The target was MlaA, a putative phospholipid-binding lipoprotein from Fundidesulfovibrio, and the sequence used may represent a single domain of it. The site was largely helical, with some loop segments, and presented a mixture of hydrophobic and charged side chains. The binder was a nanobody (VHH).

Target sequence: MLVLALALAAQGCARKQAAAPLDPEDAPSAQIADPAEPWNRFWFGFNDVFFTYLGQPFSKGYKAVLPQYARDRIENIYSNALFPVRFLNAVFQLRPDKASRELGRFIVNSSFGLGGFLDLAASDKKLQPQSLDFGQTLGVWGADHGFYLVLPILGPSSLRDGFGMAVDATLQPTTYVDVPYLLTAGLYGAGRVNRLPEMIDLYMEIKRSAVEPYTAVRDAYAQLRERQVRQALAGAWYAPQAGEQAPAAPAAP

Starting nanobody sequence: EVQLLESGGGEVQPGGSLRLSCAASGFIFPTYDMSWYRQAPGKQREWVSTIRFDGKADYAESVKGRFTISRDNAKNTLYLQMSSLRAEDTAVYYCAAPGYFPMPYGGKPYGDPFYWGQGTLVTVKP

Folding the sequences together gives this model.
């Protein structure tokens, strides 16, 4: 059942891939099909209640207890633990330049950065952080979003990106080695909880400023993921003009 | 298609004030942090200021206290109020959208996909 459903979804993505390259003036904006909109709106409403009444109080308390410095240290350790997933996705995208950058970042941050406690690699222009996940990899391979899905608690996603999250979970070495469950759940749970306050703040801003928050979140998600795929293709030897959008940016503060 | 259109540049005397505007289209403006950069003739582009989606602002040391960044999410417009202008502030000023949007799953996007405007010239004449 699951394998058949994934095969059918992959065929849909492959059909979209066959579409002719679009002229920039004729290209539709980044859009995502929403055939299950009533179902997605239900879960969007559920998530809204959850984040408004549980998420916001939690976010305020978490930020009151943990100063920004501590939250940044937790983020750095969590990101360093996710190195294998990013490295393998860089390999799957046929990007040895990105794979070597991930390896260099991991070596520096694990050794001189105290296991990821400090992101020392970020001070080097050649070792800047980058976004790599299997949903992005599928996009680099030509897969479209599929259709929009709002996941309970997890928020906006798509068929492609939901499948990508499952694959990313299988790419983590802790899935295959005998690591105590409490340590694994503690590491990944703490990392996800540490990211919640910023996500909740962003969601509340979208809700406050948008005329129709559901479609605003959906369209923002689609636009972001399409841009991440375009950026992943930037500089790739097999896609020489893809992702070219802006001049090199100066270092951010 | 993403477009960032700067306006409000011009000539001003030292100590004067100028307000730059950046009209944004082609993306969901409230989901982006927005920035101003500048490039003086013959120099590299440098960061000036950033404002988060929630209104928190940060500034380069060279402009702190003199420049104020703001945004109007309803009008999709970014502003930079420049006061006490000096000759060293002469540059082309660029509006930028560093593409930051935290995902609920998968973490912060890295490798900022910058969108850039065309720039507006600010000249401070002695």
């Amino acid at each position: 059942m699951l394998v058949l459903a994934l095969a059918l979804a992959a065929q849909g993505c492959a059909r979209k891939q066959a579409a002719a390259p679009l002229d920039p003036e004729d290209a539709p904006s980044a859009q995502i099909a929403d055939p299950a909109e009533p179902w997605n709106r239900f879960w969007f409403g559920f998530n809204d209640v959850f984040f408004t009444y549980l998420g916001q109080p939690f976010s305020k308390g978490y930020k009151a207890v943990l100063p920004q410095y501590a939250r940044d240290r937790i983020e750095n350790i969590y990101s360093n633990a996710l190195f294998p997933v990013r490295f393998l996705n860089a390999v799957f995208q046929l990007r040895p330049d990105k794979a070597s950058r991930e390896l260099g970042r991991f070596i520096v941050n694990s050794s001189f950065g105290l296991g990821g406690f400090l992101d020392l690699a970020a001070s080097d222009k050649k070792l800047q952080p980058q976004s790599l996940d299997f949903g992005q990899t599928l996009g680099v391979w030509g897969a479209d979003h599929g259709f929009y899905l709002v996941l309970p608690i997890l928020g906006p996603s798509s068929l492609r990106d939901g499948f990508g999250m499952a694959v990313d979970a299988t790419l983590q070495p802790t899935t295959y080695v005998d690591v105590p469950y409490l340590l694994t759940a503690g590491l990944y749970g703490a990392g996800r909880v540490n990211r919640l306050p910023e996500m909740i703040d962003l969601y509340m801003e979208i809700k406050r400023s948008a005329v129709e928050p559901y479609t605003a979140v959906r369209d923002a998600y689609a636009q972001l993921r399409e841009r991440q795929v375009r950026q992943a293709l930037a500089g790739a030897w097999y896609a020489p003009q893809a992702g070219e959008q802006a001049p090199a940016a100066p270092a951010a503060p | 298609e993403v477009q960032l259109l700067e306006s409000g540049g011009g000539e001003v005397q030292p100590g004067g004030s100028l307000r730059l505007s950046c009209a944004a289209s082609g993306f969901i403006f409230p989901t982006y942090d927005m920035s101003w950069y500048r490039q003086a003739p013959g120099k590299q582009r440098e960061w000036v200021s950033t404002i988060r989606f929630d209104g928190k602002a940060d500034y380069a040391e060279s402009v702190k206290g003199r420049f104020t960044i703001s945004r109007d999410n309803a009008k999709n417009t970014l502003y930079l109020q420049m006061s006490s202008l000096r000759a060293e502030d002469t540059a082309v000023y660029y509006c930028a959208a560093p593409g930051y949007f935290p995902m609920p799953y998968g973490g912060k996007p890295y490798g900022d996909p910058f969108y850039w405007g065309q720039g507006t010239l600010v000249t401070v004449k002695p």

All structures and effects on binding were computed rather than measured, and they may be mistaken. Each mutant was made from, and compared with, the best design up to that point, called the current lead.

In the starting model, the nanobody's CDR1 lay against target Ile206, Asp219, Ala220 and Gln223, and CDR2 met target Asp201 and Leu202. CDR3 covered a broad area that included target Glu198, Leu202, Leu224, Arg225 and Arg227. The framework also took part, through binder Asn73 at target Glu205 and binder Trp116 at target Ala249 and Pro250.

G99L added a branched aliphatic side chain to CDR3, where binder Gly99 had formed a backbone hydrogen bond with target Arg227. The mutant underperformed in silico, and the starting design remained the current lead. It could not be placed reliably on the target, so no new contacts could be assigned. Leucine may have crowded the site or restricted the loop in this sequence background.

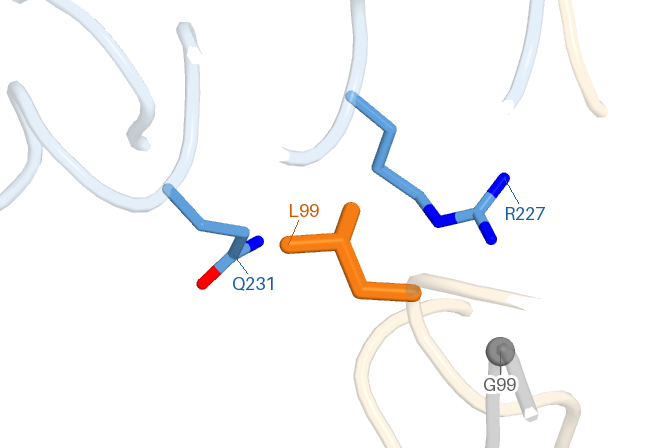
G99L is overlaid on the earlier design's pose near target Arg227 and Gln231, with the old residue in gray, the new side chain in orange and target residues in blue. Only one of the repeated predictions is pictured each time, with dashes for its possible hydrogen bonds; the discussion ignores those that don't recur across predictions.

F114D replaced an aromatic CDR3 residue, binder Phe114, that had no consistent contact with the target. The modelled interaction became stronger, and the mutant became the current lead. Asp114 lay against target Arg227, formed a salt bridge with it and hydrogen-bonded to target Gln231. The nanobody also shifted, bringing its Tyr94 onto target Pro250 and its Met103 onto target Arg195 and Met199. The gain probably came from exchanging an unengaged ring for a carboxylate that complemented a basic, polar patch.

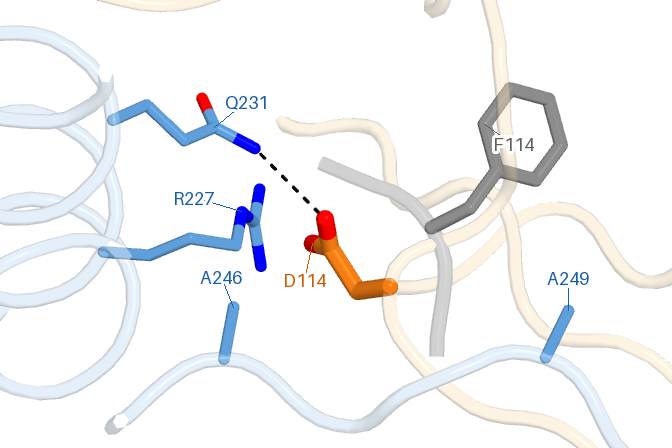
F114D is shown with target Arg227, Gln231, Ala246 and Ala249.

In CDR1, F27R put a positive charge in place of binder Phe27, which only grazed target Gln223. This mutant underperformed the current lead by a wide margin in silico and was set aside. No dependable bound arrangement emerged. Such a marginal contact seemed unlikely to account for the loss, but phenylalanine at this position commonly packs into the nanobody itself, and arginine may have removed that support for CDR1.

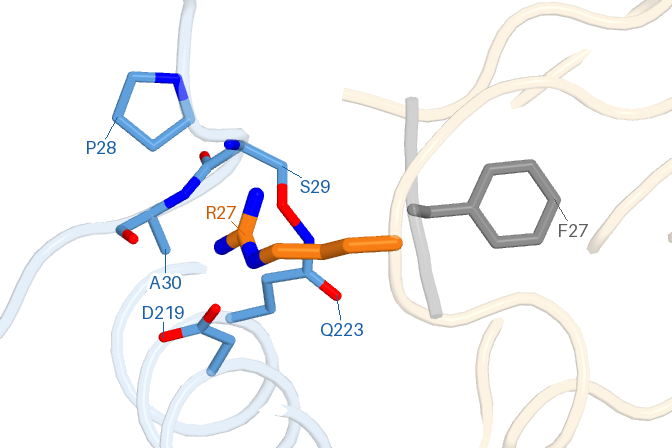
F27R is overlaid on the earlier design's pose, with target Pro28, Ser29, Ala30, Asp219 and Gln223.

Y32R, also in CDR1, replaced binder Tyr32, which made glancing contact with target Arg227. The modelled interaction became much weaker, and tyrosine was kept. The mutant's position on the target was too uncertain for its contacts to be described. Repulsion between the new arginine and target Arg227 was one plausible cause, and loss of a ring that helped organize the binding loops was another.

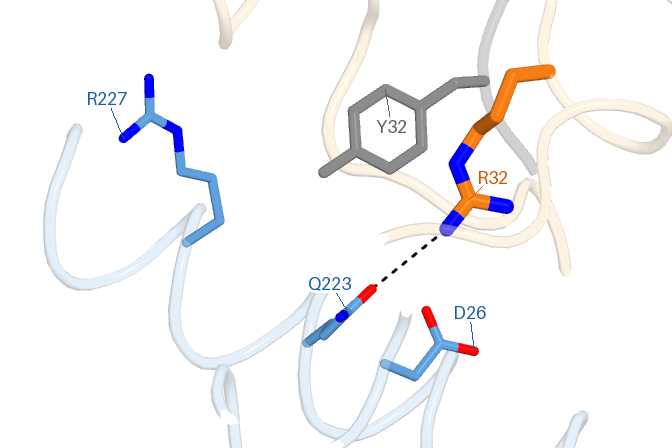
Y32R is shown with target Asp26, Gln223 and Arg227.

T31V exchanged a hydroxyl for a methyl group in CDR1, where binder Thr31 rested against target Ile206 and Ala220. The result was a weaker modelled interaction, and the change was dropped. Val31 still met target Ile206 but touched Leu202 instead of Ala220. In the shifted complex, binder Pro30 reached target Glu205, while binder Tyr100 lost its packing against target Glu198 and binder Met103 left target Arg195 and Met199. The more hydrophobic side chain may have settled differently, at the expense of CDR3 packing.

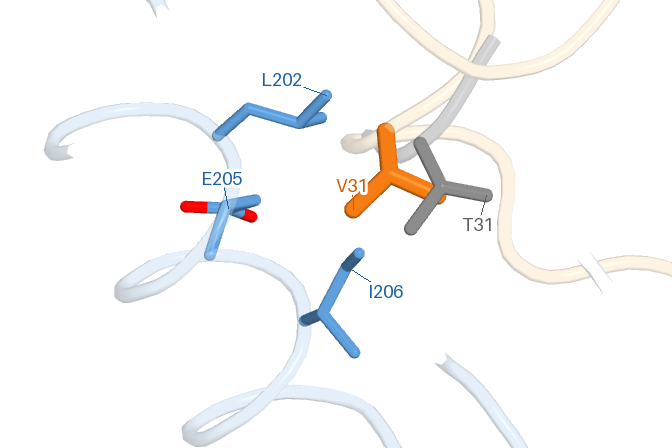
T31V is shown with target Leu202, Glu205 and Ile206, with the earlier binder overlaid on the new pose.

P98L altered binder Pro98, a residue near the start of CDR3 with no persistent target contact. The mutant outperformed the current lead in silico and replaced it, carrying both F114D and P98L. Leu98 made no persistent contact either, so the contacts did not explain the gain. Release of proline's backbone constraint, or better packing within the nanobody, may have contributed.

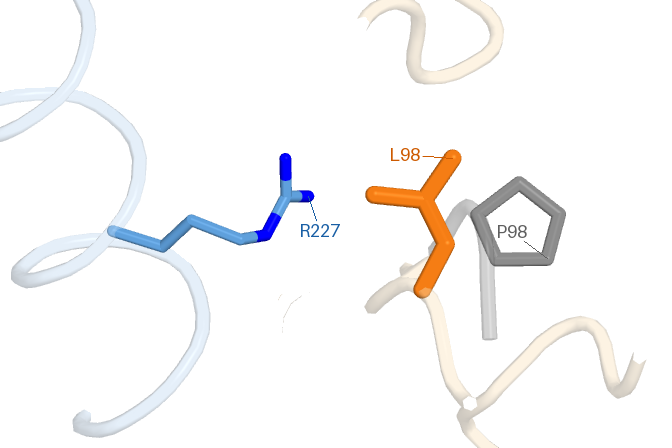
P98L is shown with target Arg227.

G99F introduced an aromatic ring at binder Gly99, which by then only brushed target Arg227. The modelled interaction strengthened, and the change joined F114D and P98L in the current lead. Phe99 packed against target Ala220, Gln223 and Leu224. The binder moved as well, adding contacts from its Pro30, Phe101 and Met103 to target Ser209, Ile206 and Tyr203, respectively, while its Ile28 and Thr31 left target Ala220. The flat ring probably covered helical surface that glycine could not reach. Because leucine had been tested here before F114D and P98L were present, its different outcome could have reflected side-chain shape, the surrounding loop or both.

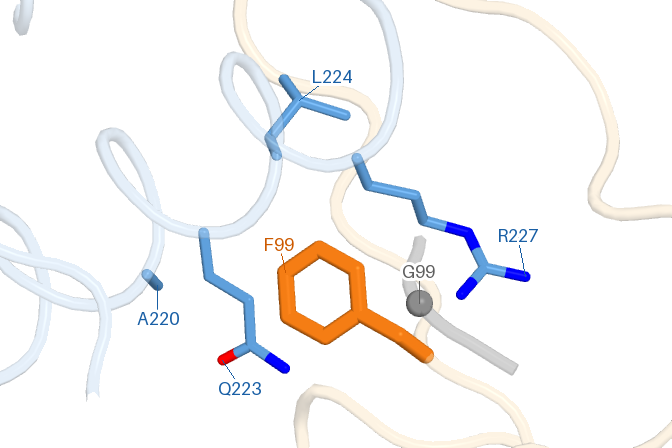
G99F is shown with target Ala220, Gln223, Leu224 and Arg227.

F101Y added a hydroxyl to binder Phe101, whose ring extended from CDR3 to sit among target Leu202, Ile206, Ala220, Tyr221 and Leu224. In silico, the mutant underperformed severely, and phenylalanine was retained. Tyr101 stayed against target Leu202 and Ile206 and reached Pro156, but no longer packed against Ala220, Tyr221 or Leu224, and the binder shifted. This largely hydrophobic pocket probably had little room for the hydroxyl, a group that is also costly to bury without a hydrogen-bonding partner.

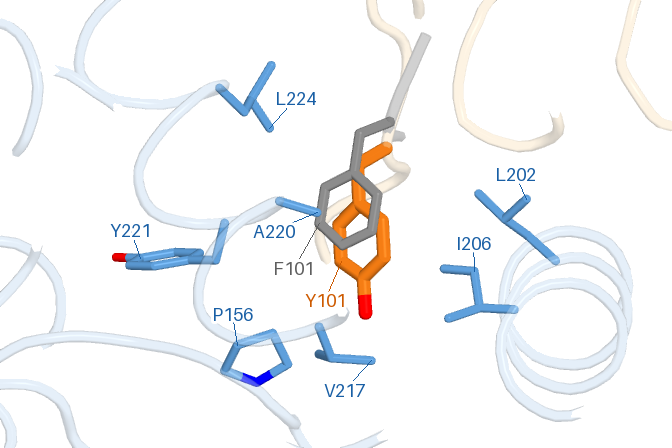
F101Y is shown with target Pro156, Leu202, Ile206, Val217, Ala220, Tyr221 and Leu224.

Y115N placed a small amide at the end of CDR3, where binder Tyr115 had no stable contact with the target. A much weaker modelled interaction followed, leaving the current lead in place. Asn115 was likewise unengaged, but the complex rearranged: binder Met103 moved from target Met199 and Tyr203 to Tyr221, and binder Gln39 left target Ala252. The effect thus appeared indirect, perhaps because the tyrosine ring had braced the base of the loop.

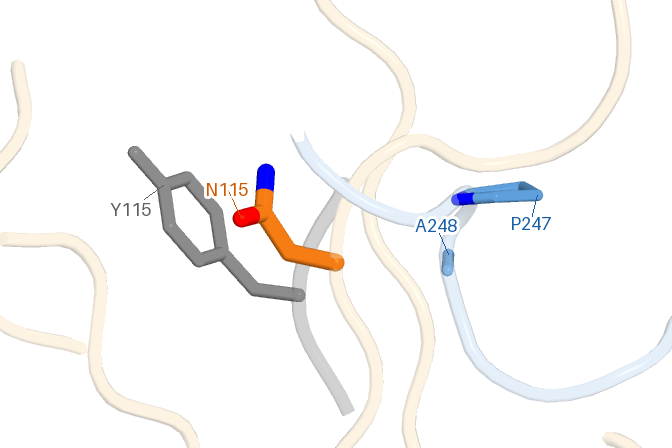
Y115N is shown with target Pro247 and Ala248.

Y100F removed the hydroxyl from binder Tyr100, a CDR3 residue that both hydrogen-bonded to and lay against target Glu198. The modelled interaction was essentially unchanged, and the current lead kept its tyrosine. Phe100 lacked the hydrogen bond but packed against target Glu198 and Leu202. Either that bond contributed little in competition with water, or the added nonpolar contact offset its loss.

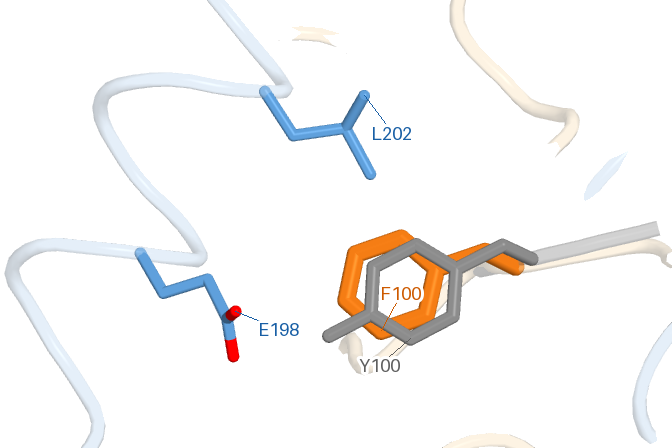
Y100F is shown with target Glu198 and Leu202.

D114S substituted a small, neutral side chain for binder Asp114, the salt-bridge partner of target Arg227. The mutant greatly underperformed in silico and was not carried forward. Ser114 still hydrogen-bonded to that arginine, but the binder shifted. Its Tyr105 gained contacts with target Ser157, Asp161 and Met165, whereas its Phe101 lost target Tyr221 and its Met103 lost target Tyr203. A neutral hydrogen bond apparently could not replace the charge pair, even with new contacts elsewhere.

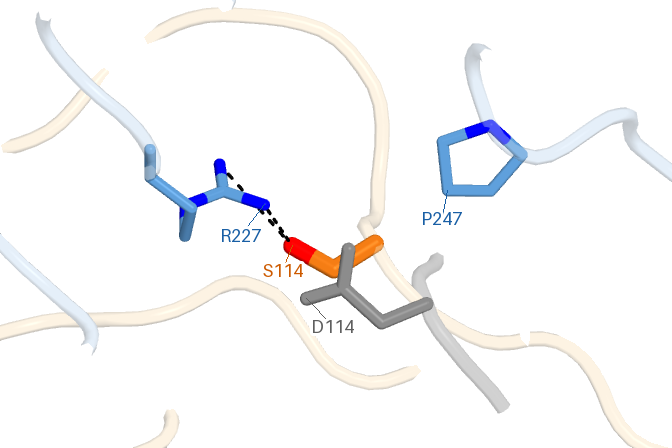
D114S is shown with target Arg227 and Pro247.

Y105R changed binder Tyr105 in CDR3, which lay against target Tyr221 and Arg225 and formed a backbone hydrogen bond with target Arg195. The modelled interaction weakened, so the current lead stood. Arg105 found no lasting partner on the target, and contacts were lost elsewhere, including that between binder Phe101 and target Ile206. Loss of aromatic packing was a likely cause, possibly compounded by placing a positive charge near the target's arginines.

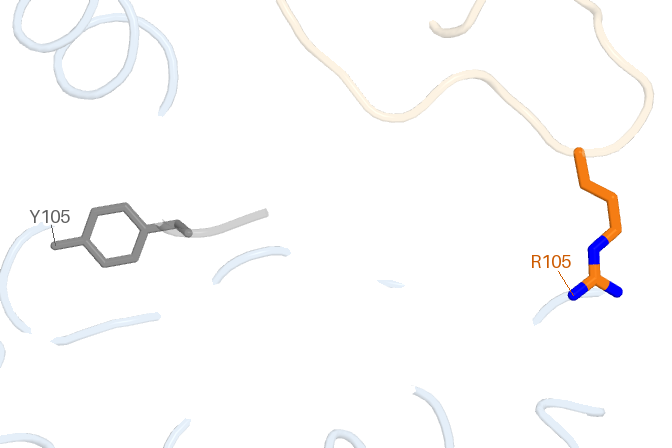
Y105R is shown with the earlier binder overlaid on the new pose and no target residue near enough to be drawn.

D114N converted the carboxylate of binder Asp114, still paired with target Arg227, into an amide of similar size. This made the modelled interaction far weaker, and aspartate was retained. Asn114 only skimmed target Gln223 and Arg227, and the salt bridge was gone. Since asparagine nearly preserves the shape of aspartate, this mutant, together with the serine and phenylalanine versions, pointed to negative charge as the important property here.

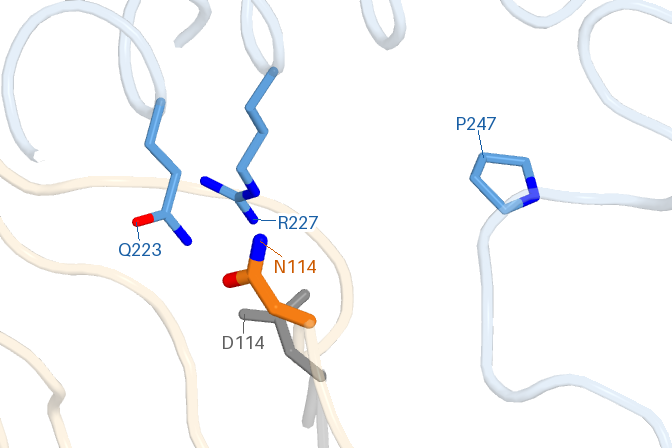
D114N is shown with target Gln223, Arg227 and Pro247.

F99W enlarged the ring of binder Phe99, which covered target Ala220, Gln223 and Leu224. The mutant underperformed the current lead in silico, and the change was discarded. Trp99 packed against target Leu224 and Arg227 instead. Although binder Ile28 regained target Ala220, binder Tyr32 lost its hydrogen bond to target Gln223 and binder Phe101 lost contact with target Ile206. The indole may have been too bulky to sit as the phenyl ring had. Taken with glycine and leucine, it suggested that fit mattered more at this position than hydrophobic bulk alone.

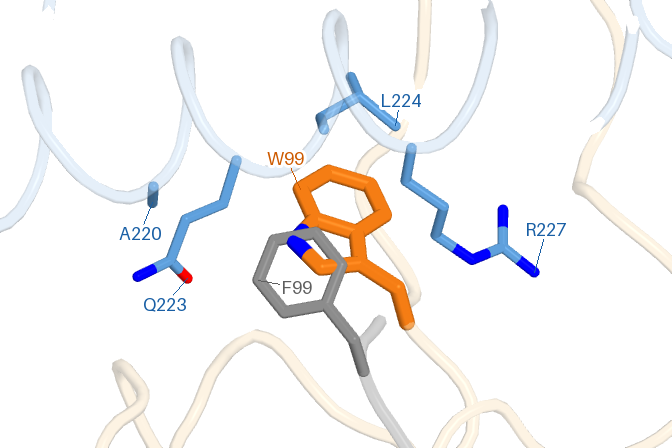
F99W is shown with target Ala220, Gln223, Leu224 and Arg227.

P109D introduced an acidic side chain at binder Pro109, a CDR3 residue without sustained target contact. The modelled interaction grew stronger, and this mutant became the current lead. Asp109 made only light contact with target Arg227 and Gln231, while binder Gln39 lost its contact with target Ala252. These contacts offered little explanation. Longer-range attraction to the arginine, or greater backbone freedom without proline, could have been responsible.

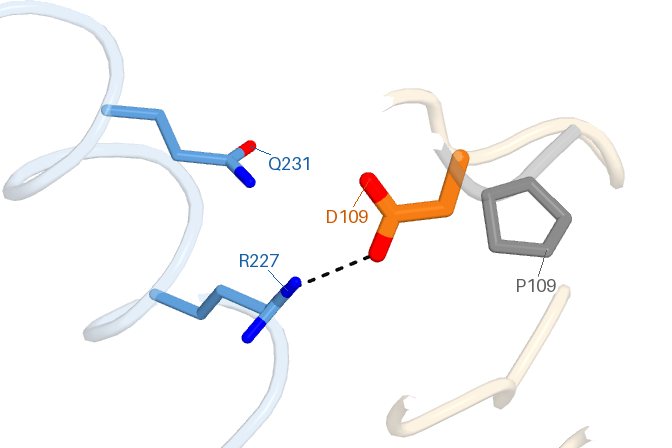
P109D is shown with target Arg227 and Gln231.

The best design overall combined P98L, G99F, P109D and F114D, all in CDR3. It far outperformed the starting nanobody in silico, and its interface was predicted with confidence.

Final nanobody sequence: EVQLLESGGGEVQPGGSLRLSCAASGFIFPTYDMSWYRQAPGKQREWVSTIRFDGKADYAESVKGRFTISRDNAKNTLYLQMSSLRAEDTAVYYCAALFYFPMPYGGKDYGDPDYWGQGTLVTVKP

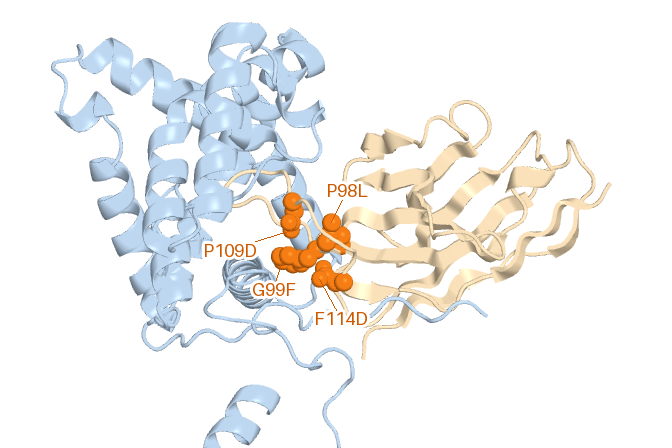
The final complex is shown with the target in pale blue, the binder in pale orange and the side chains that differ from the start as orange spheres.

Taken together, the predictions favored a binder that covered the target's hydrophobic helical surface with closely fitting rings and met the adjacent target Arg227 with negative charge. Binder position 101 favored phenylalanine among target Leu202, Ile206, Ala220, Tyr221 and Leu224, and position 99 favored phenylalanine beside it, over target Ala220, Gln223 and Leu224. Binder position 114 favored aspartate for the salt bridge. Tyrosine was preferred at binder position 105, against target Tyr221 and Arg225, and threonine at position 31, against target Ile206, whereas position 100 accepted either tyrosine or phenylalanine. Binder Leu98 and Asp109 were also favored, although they made little or no direct contact.

The predictions disfavored a hydroxyl on the ring at binder position 101, a neutral residue at 114, valine at 31, and tryptophan at 99, as well as leucine at 99 in the starting background. They also argued against replacing the binder's aromatic residues with arginine at positions 27, 32 and 105, or with asparagine at 115, even where the original ring scarcely met the target.